Interviewer: The target is a UspA domain-containing protein from Buchananella hordeovulneris: MLARFPYAGVEMAVLLSYHGEESEAALREAMRIVGAMGDKLVVLLAPSDREGAVSAQEAADHLWDRFEAANLPAAIRYGRPDGDIAGQVLELVDEVQATIIVIGLMKSAHEGSLALGKHAKRILLESSVPVLTVAS

The starting design is a 71-residue minibinder: MIVDFRGDRLLIGPPINDDGEREVYQNLNPDDDDDPLDFRLVATVVFRDADRLEITYDPDTGRYRLVVREQ

Computed backbone of the complex, before any changes:
Amino acid sequence: MLARFPYAGVEMAVLLSYHGEESEAALREAMRIVGAMGDKLVVLLAPSDREGAVSAQEAADHLWDRFEAANLPAAIRYGRPDGDIAGQVLELVDEVQATIIVIGLMKSAHEGSLALGKHAKRILLESSVPVLTVAS
Amino acid sequence: MIVDFRGDRLLIGPPINDDGEREVYQNLNPDDDDDPLDFRLVATVVFRDADRLEITYDPDTGRYRLVVREQ
Repeated sequence: MLARFPYAGVEMAVLLSYHGEESEAALREAMRIVGAMGDKLVVLLAPSDREGAVSAQEAADHLWDRFEAANLPAAIRYGRPDGDIAGQVLELVDEVQATIIVIGLMKSAHEGSLALGKHAKRILLESSVPVLTVAS
Repeated sequence: MIVDFRGDRLLIGPPINDDGEREVYQNLNPDDDDDPLDFRLVATVVFRDADRLEITYDPDTGRYRLVVREQ
């Protein structure tokens, strides 16, 4: 029998780094975990510099609609536009006492695949808590 | 080192010892909404350099690939 990942906390916070539509599978999985475990979800909403991207407020409003529809305890934190989103995630782990980080795979420059992005690589290497990667 | 995993999610722990070993877990029952954290230990890996770590997902085969390369 393979060893099971240990889950101990009743007040577990799941921290999601959200980067738009490429994080959709990760968002669904984080919500599924929180819903089943009775914990809360904290989302770091990463800023976008893409042309045509919805505003941070519009993105947050869409997330709140989903959280309310699911009756899910959640909070949204706005990422700073200083280019160090991985550092902000790592700081937030301690602030909100997260026990798991959820991140999505992103579209690669190579066709037909998804890959771990640069910010996610740093999070994985430096995190003091487990990191769950989710492909879309 | 190259390890292939079946599925669309992979859980990787922080270092568990001074050698930098990390536990890698896979959810073998991903459709069970009542137990979404049913992840099972499937490997132990060591990696020290983000530029040498690759995690990719091939949607055609449904497989994760974890690649740790030496410089």

How does it sit?

Designer: Binder residues 8 to 12 pair backbone to backbone with the target's Val131 to Ala135. Binder Ile55 and Tyr57 pair with target Leu116 and Leu114, and binder Phe39 and Leu41 with target Phe5 and Ala3. An acidic binder loop meets the target's Arg4 and Arg32. All structures and binding effects here are computed estimates, untested by experiment.

Interviewer: Binder Leu10 bonds to target Thr133, Leu11 rests against target Phe5, Ile100, Pro130 and Leu132, Tyr25 shares that Phe5, and Asp34 hardly makes contact. Would you expect L10N/L11V/Y25Q/D34W to loosen the hold?

Designer: Yes, the predicted hold loosens greatly. Binder Asn10 keeps the backbone bonds, but Val11 reaches only target Leu132, Gln25 leaves target Phe5, and Trp34 finds no steady partner. Uncovering that hydrophobic patch probably contributes.

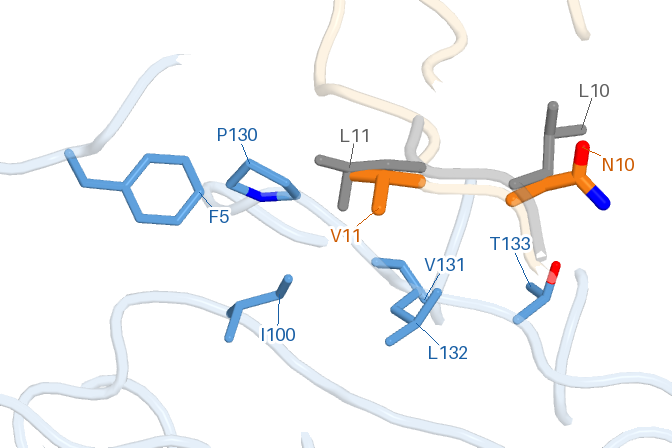
L11V and L10N near target Phe5, Leu132 and Thr133, with old side chains gray, new ones orange and target residues blue. The close-ups each come from a single predicted structure, whose polar contacts are dashed; some don't hold up in repeat predictions, and the text doesn't count them.

Interviewer: Binder Val24 has no steady contact, and Pro59 grazes target Gly112 and Ser113. Is it true that V24F/P59L would leave binding unaffected?

Designer: No, predicted binding rises, and this becomes the parent sequence. Binder Leu59 lies against target Gly112 and Leu114 and forms a backbone hydrogen bond with the glycine. Leucine has the amide hydrogen that proline lacks, a plausible explanation, though binder Phe24 could help without touching the target.

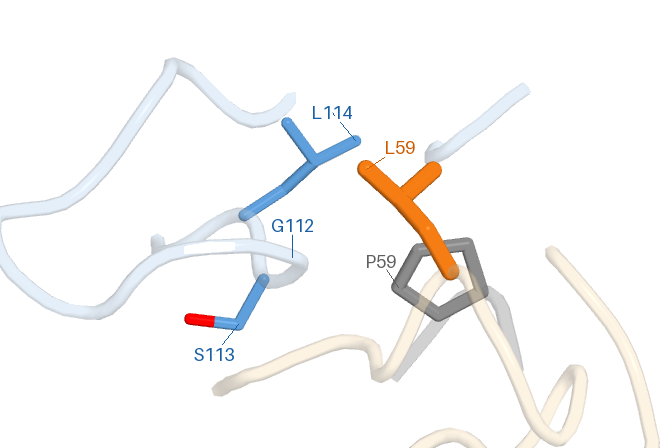
P59L beside target Gly112, Ser113 and Leu114.

Interviewer: Binder Leu11 covers the hydrophobic patch, and Tyr57 contacts target Leu114 and Ala135. Assuming L11K/Y57N were built, would it beat the parent sequence?

Designer: Probably not; it is predicted to fall far short. The binder shifts, its Lys11 loses target Phe5 and Leu132, and its Asn57 disengages. A charge likely suits that oily patch poorly.

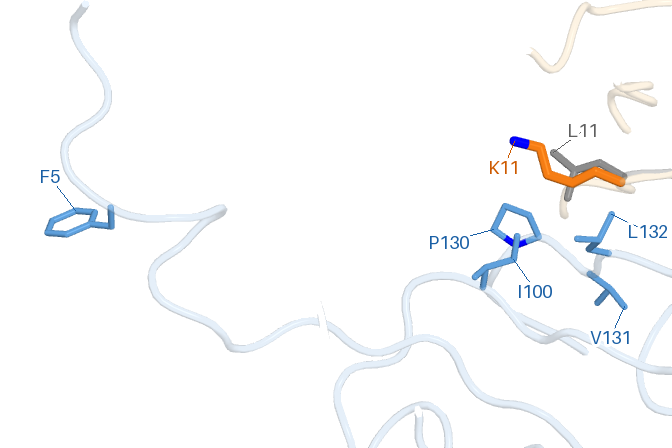
L11K with target Phe5, Ile100, Pro130 and Leu132.

Interviewer: Binder Ile12 touches target Leu124 and pairs with Val131, while binder Leu41 pairs with target Ala3. Would I12M/L41M loosen the hold?

Designer: No, the modelled hold is about the same, and the parent sequence stays. Both methionines keep those contacts, suggesting that another flexible hydrophobic side chain can serve.

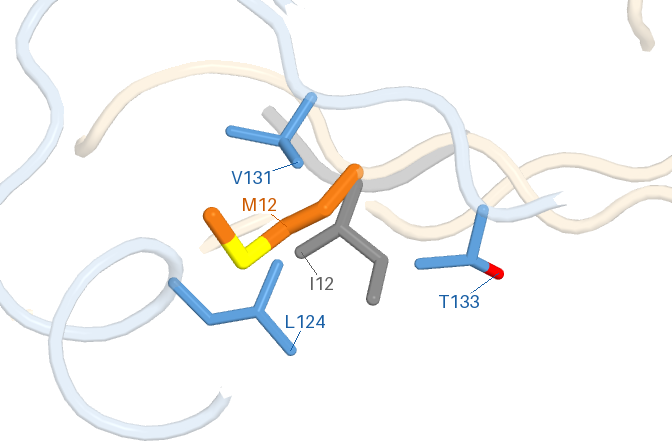
I12M near target Leu124 and Val131.

Interviewer: Binder Arg22 bonds to the backbone of target Leu124 and Leu125, and binder Pro36 sits on the target helix at Arg32, Ile33 and Ala36. Would R22F/P36Y leave binding unaffected?

Designer: No, binding is predicted to drop. Binder Phe22 still touches target Leu125 but cannot make those bonds. Binder Tyr36 gains a hydrogen bond to target Glu29, yet its loop neighbors lose contacts with target Arg4 and Arg32, perhaps displaced by the larger ring.

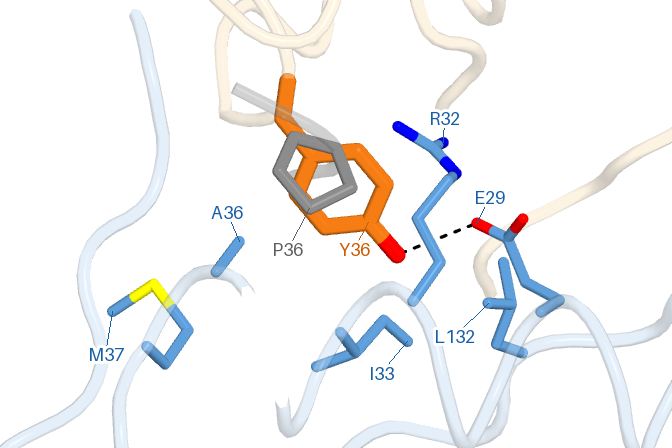
P36Y with target Glu29, Arg32, Ile33 and Ala36.

Interviewer: Binder Leu11 sits in its patch, and Asp38 forms a salt bridge with target Arg4. Would L11F/D38W outdo the parent sequence?

Designer: Probably not; its computed binding is far weaker. Binder Phe11 retains the patch, but Trp38 loses the bridge, and Phe39 switches its backbone pairing from target Phe5 to Ala3. That rearrangement may be the cost, though neither change is isolated.

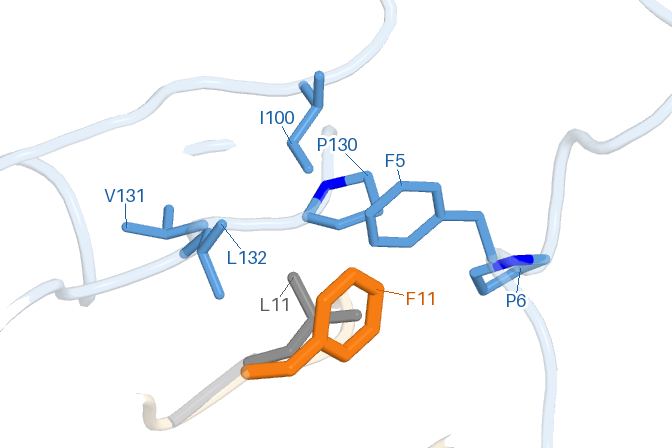
L11F among target Phe5, Ile100, Pro130 and Leu132.

Interviewer: Binder Arg9 and Asp38 form salt bridges with target Glu29 and Arg4, respectively. Would you expect R9V/D38E to loosen the hold?

Designer: Yes, sharply, in the prediction. Binder Val9 touches target Glu29, Leu132 and Val134, and binder Glu38 still touches target Arg4, but both bridges disappear. Since glutamate keeps the charge, side-chain length may matter at position 38.

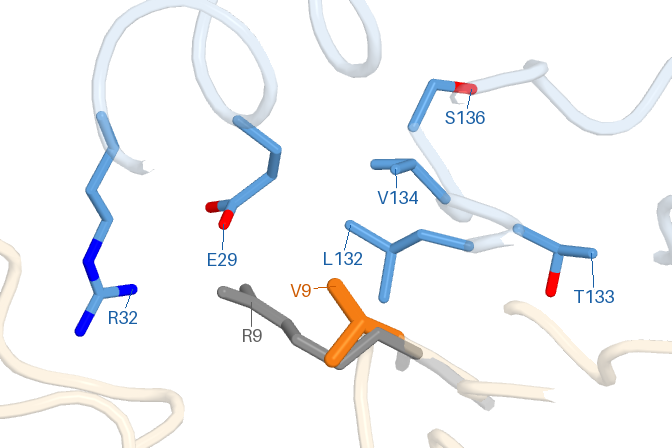
R9V near target Glu29, Leu132 and Val134.

Interviewer: Binder Arg9 also lies near the like-charged target Arg32. Binder Val42 has no steady contact, while Leu53 and Glu54 engage target Lys121. Is it true that R9F/V42L/L53I/E54D would leave binding unaffected?

Designer: No, binding is expected to rise, and all these changes join the parent sequence. Binder Phe9 rests on target Glu29 and Val134, while binder Ile53 and Asp54 preserve the backbone bond and salt bridge to target Lys121. Binder Leu42 stays out of contact. Broad packing without charge repulsion may outweigh the lost Glu29 bridge, but the credit belongs to the set.

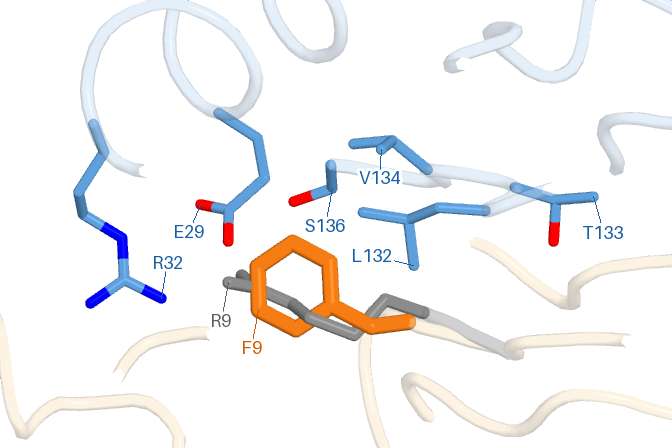
R9F near target Glu29, Arg32 and Val134.

Interviewer: Binder Leu10 pairs with target Thr133, and binder Leu37 nestles among target Tyr7, Met12, Ile33 and Met37. Binder Phe47 and, faintly, Arg48 touch target Leu125. Would L10E/L37M/F47L/R48Y beat the parent sequence?

Designer: Probably not; the model puts it far behind. Binder Glu10 forms a salt bridge with target Arg32, and the backbone pairing with target Thr133 and Ala135 is lost. The binder's Met37 and Leu47 still find hydrophobic partners, so I suspect the disrupted strand.

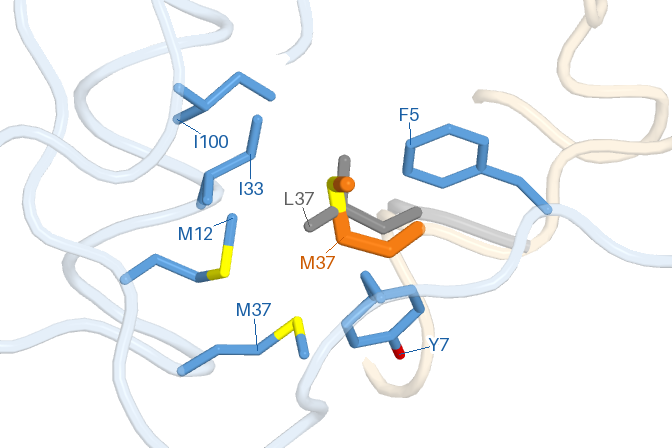
L37M among target Tyr7, Met12, Ile33 and Met37.

Interviewer: Binder Tyr25, Leu41 and Leu59 engage target Phe5, Ala3 and Gly112, respectively, and binder Leu42 has no partner. Would Y25H/L41I/L42M/L59I loosen the hold?

Designer: Yes, the predicted loss is large. The binder moves, its His25 and Ile41 lose contact, and its Ile59 only brushes target Gly112. Isoleucine branches next to the backbone, which might hinder pairing at both sites.

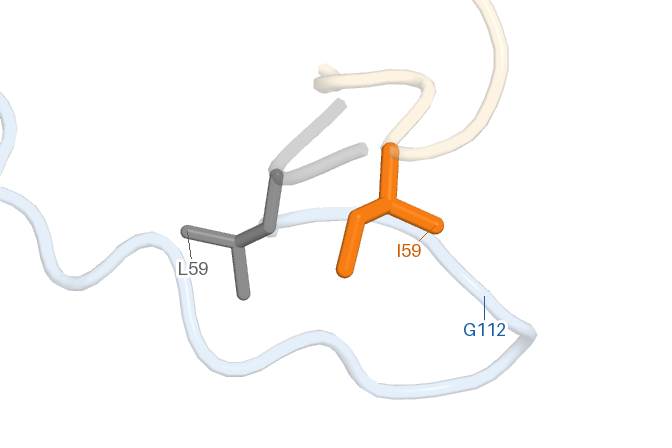
L59I beside target Gly112, with the old binder laid onto the new pose.

Interviewer: Binder Leu11 now touches target Phe5 and Leu132. Binder Asp31 grazes target Arg32, Leu41 pairs with target Ala3, and Thr56 meets target Ala115. Would L11Y/D31Y/L41T/T56I leave binding unaffected?

Designer: No, computed binding drops steeply. Binder Tyr11 stays on the patch, but Thr41 loses its pairing, Ile56 makes only glancing contact, and Tyr25 leaves target Phe5. Those losses probably add up.

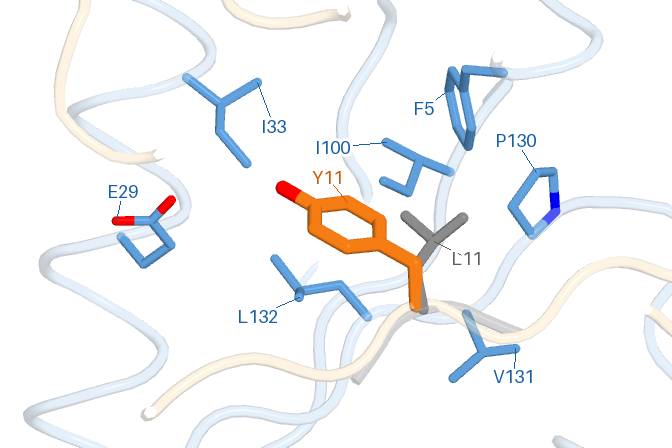
L11Y with target Phe5, Ile100 and Leu132.

Interviewer: Binder Leu10 and Tyr64 both hydrogen-bond to target Thr133, and the tyrosine also contacts target Leu105 and Ala135. If built, would L10H/Y64W beat the parent sequence?

Designer: Probably not; predicted binding is much weaker. Binder His10 keeps the backbone bonds, whereas Trp64 fits against the same surface without tyrosine's hydrogen bonds. The missing hydroxyl is a likely contributor.

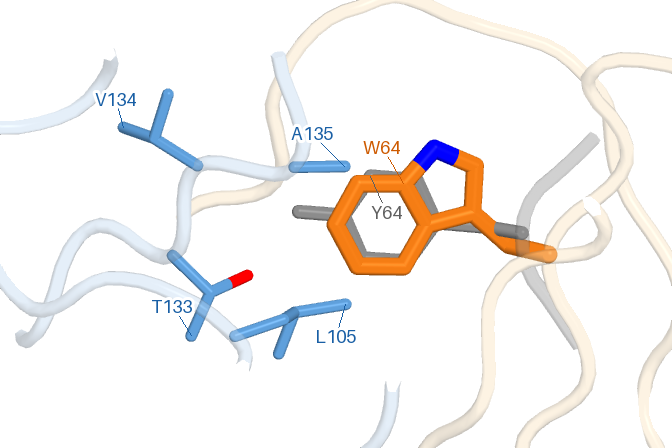
Y64W beside target Leu105, Thr133 and Ala135.

Interviewer: Binder Ile12 touches target Leu124, Asp35 bridges to target Arg4, Pro36 sits on the helix, and Leu59 pairs with target Gly112. Would you expect I12L/D35E/P36E/L59P to loosen the hold?

Designer: Yes, greatly, according to the model, and the pose changes. Binder Leu12 keeps its contacts, but Glu35 turns to target Arg32, Glu36 nearly leaves the helix, and Pro59 loses the backbone bond. Weakening two separate anchors plausibly explains it.

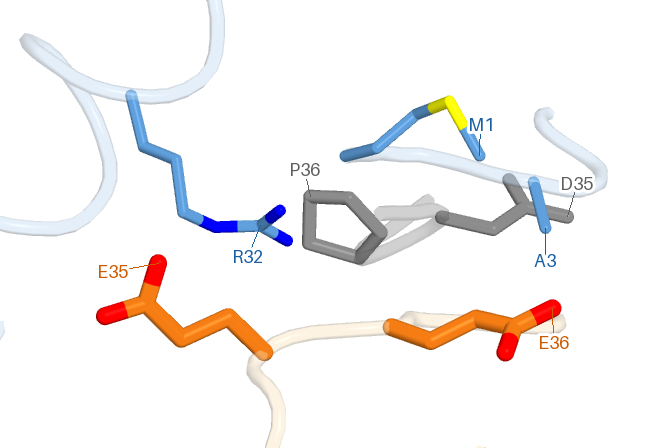
P36E and D35E with target Met1, Ala3 and Arg32, the old binder laid onto the new pose.

Interviewer: Binder Leu10 and Ile53 bond through their backbones to target Thr133 and Lys121. Is it true that L10F/I53V would leave binding unaffected?

Designer: No, a large drop is predicted. Both positions retain a backbone bond, but binder Phe10 now presses on target Thr133, and binder Tyr64 loses its hydrogen bonds there. The new ring may crowd out the tyrosine.

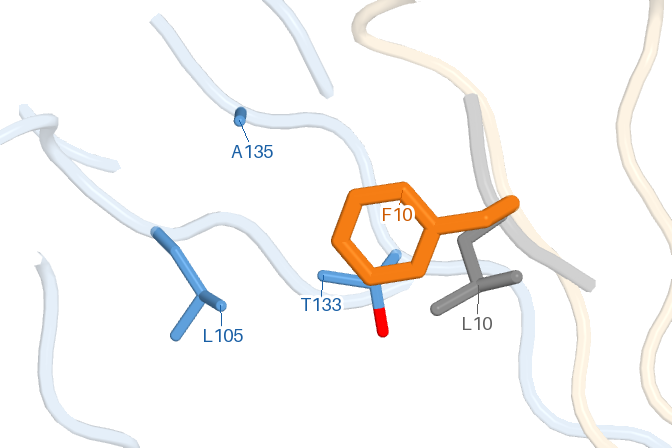
L10F near target Leu105, Thr133 and Ala135.

Interviewer: Binder Phe9 touches target Glu29 and Val134, and binder Ile12, Arg40 and Thr56 touch target Leu124, Arg4 and Ala115, respectively. Would F9E/I12T/R40D/T56F surpass the parent sequence?

Designer: Probably not; it is predicted to fall far short. The model cannot place it reliably, so contacts offer no explanation. Chemically, an acid beside target Glu29 and a polar group against target Leu124 could both hurt.

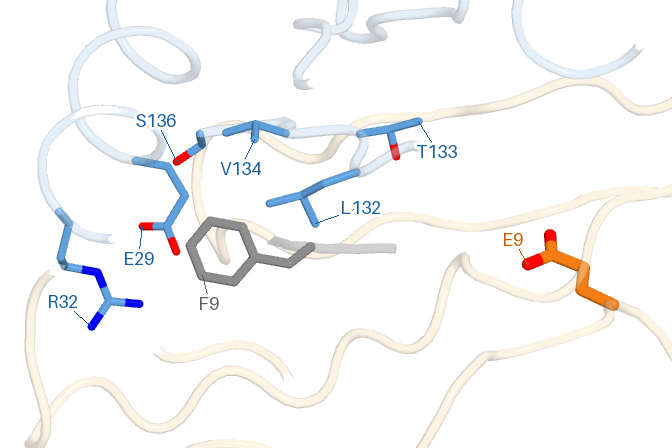
F9E near target Glu29, Arg32 and Val134, with the variant laid onto the earlier design's pose.

Interviewer: Binder Ile12 and Phe39 pair with target Val131 and Phe5. Binder Pro15 skims target Ser127, and Asp35 bridges to target Arg4. Would I12P/P15I/D35E/F39T loosen the hold?

Designer: Yes, the expected hold is far looser, with no trustworthy bound arrangement to inspect. Proline at position 12 cannot donate a backbone hydrogen bond and might break the strand, but that is conjecture.

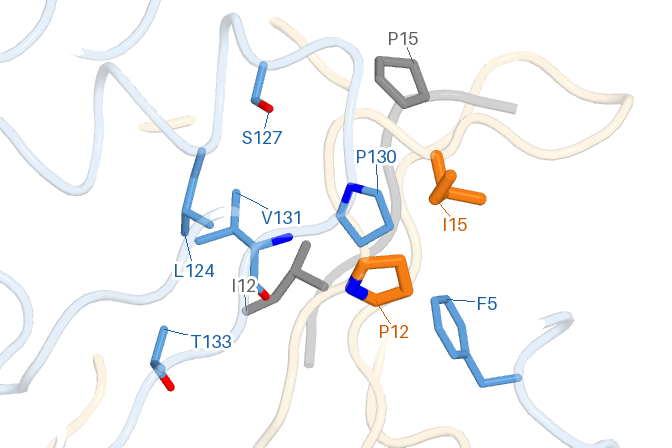
I12P and P15I near target Leu124, Ser127 and Val131, with the variant laid onto the earlier design's pose.

Interviewer: Binder Asp8 pairs with target Ala135, Phe9 covers target Val134, Asp54 bridges to target Lys121, and Leu59 pairs with target Gly112. Would D8T/F9R/D54E/L59P leave binding unaffected?

Designer: No, predicted binding drops. Binder Thr8 keeps its pairing, and Arg9 regains the bridge to target Glu29 but again sits near target Arg32. Binder Glu54 loses its bridge and Pro59 its backbone bond. These returns to starting residues probably undo earlier gains.

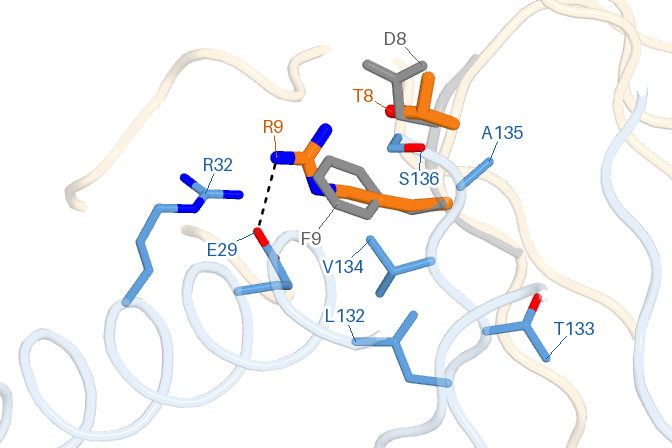
F9R and D8T with target Glu29, Arg32, Val134 and Ala135.

Interviewer: Which design comes out best overall?

Designer: The one carrying R9F/V24F/V42L/L53I/E54D/P59L, predicted to bind far better than the start, with a confidently modelled interface: MIVDFRGDFLLIGPPINDDGEREFYQNLNPDDDDDPLDFRLLATVVFRDADRIDITYDLDTGRYRLVVREQ

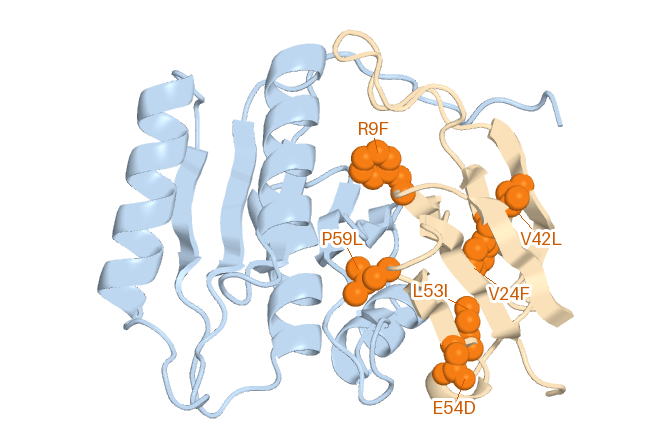
The final complex, with the target pale blue, the binder pale orange and side chains that differ from the start as orange spheres.

Interviewer: What does this target want from a binder?

Designer: The predictions favor backbone pairing along three target stretches: Ala3 to Phe5, Gly112 to Leu116, and Val131 to Ala135. On the binder, they favor phenylalanine at 9, leucines at 10, 11 and 59, isoleucine or methionine at 12, and leucine or methionine at 41. Binder Tyr25 and Tyr57 supply aromatic packing, and Tyr64 adds hydrogen bonds. Binder Pro36 and Leu37 cover the target helix, while the short acids Asp35 and Asp38 meet target Arg4.

Because the changes come in groups, each preference is an inference. Still, the predictions argue against charges or proline at binder positions 10 to 12, rings in place of Leu10 or Leu11, longer acids at 35 and 38, and anything that gives up backbone pairing.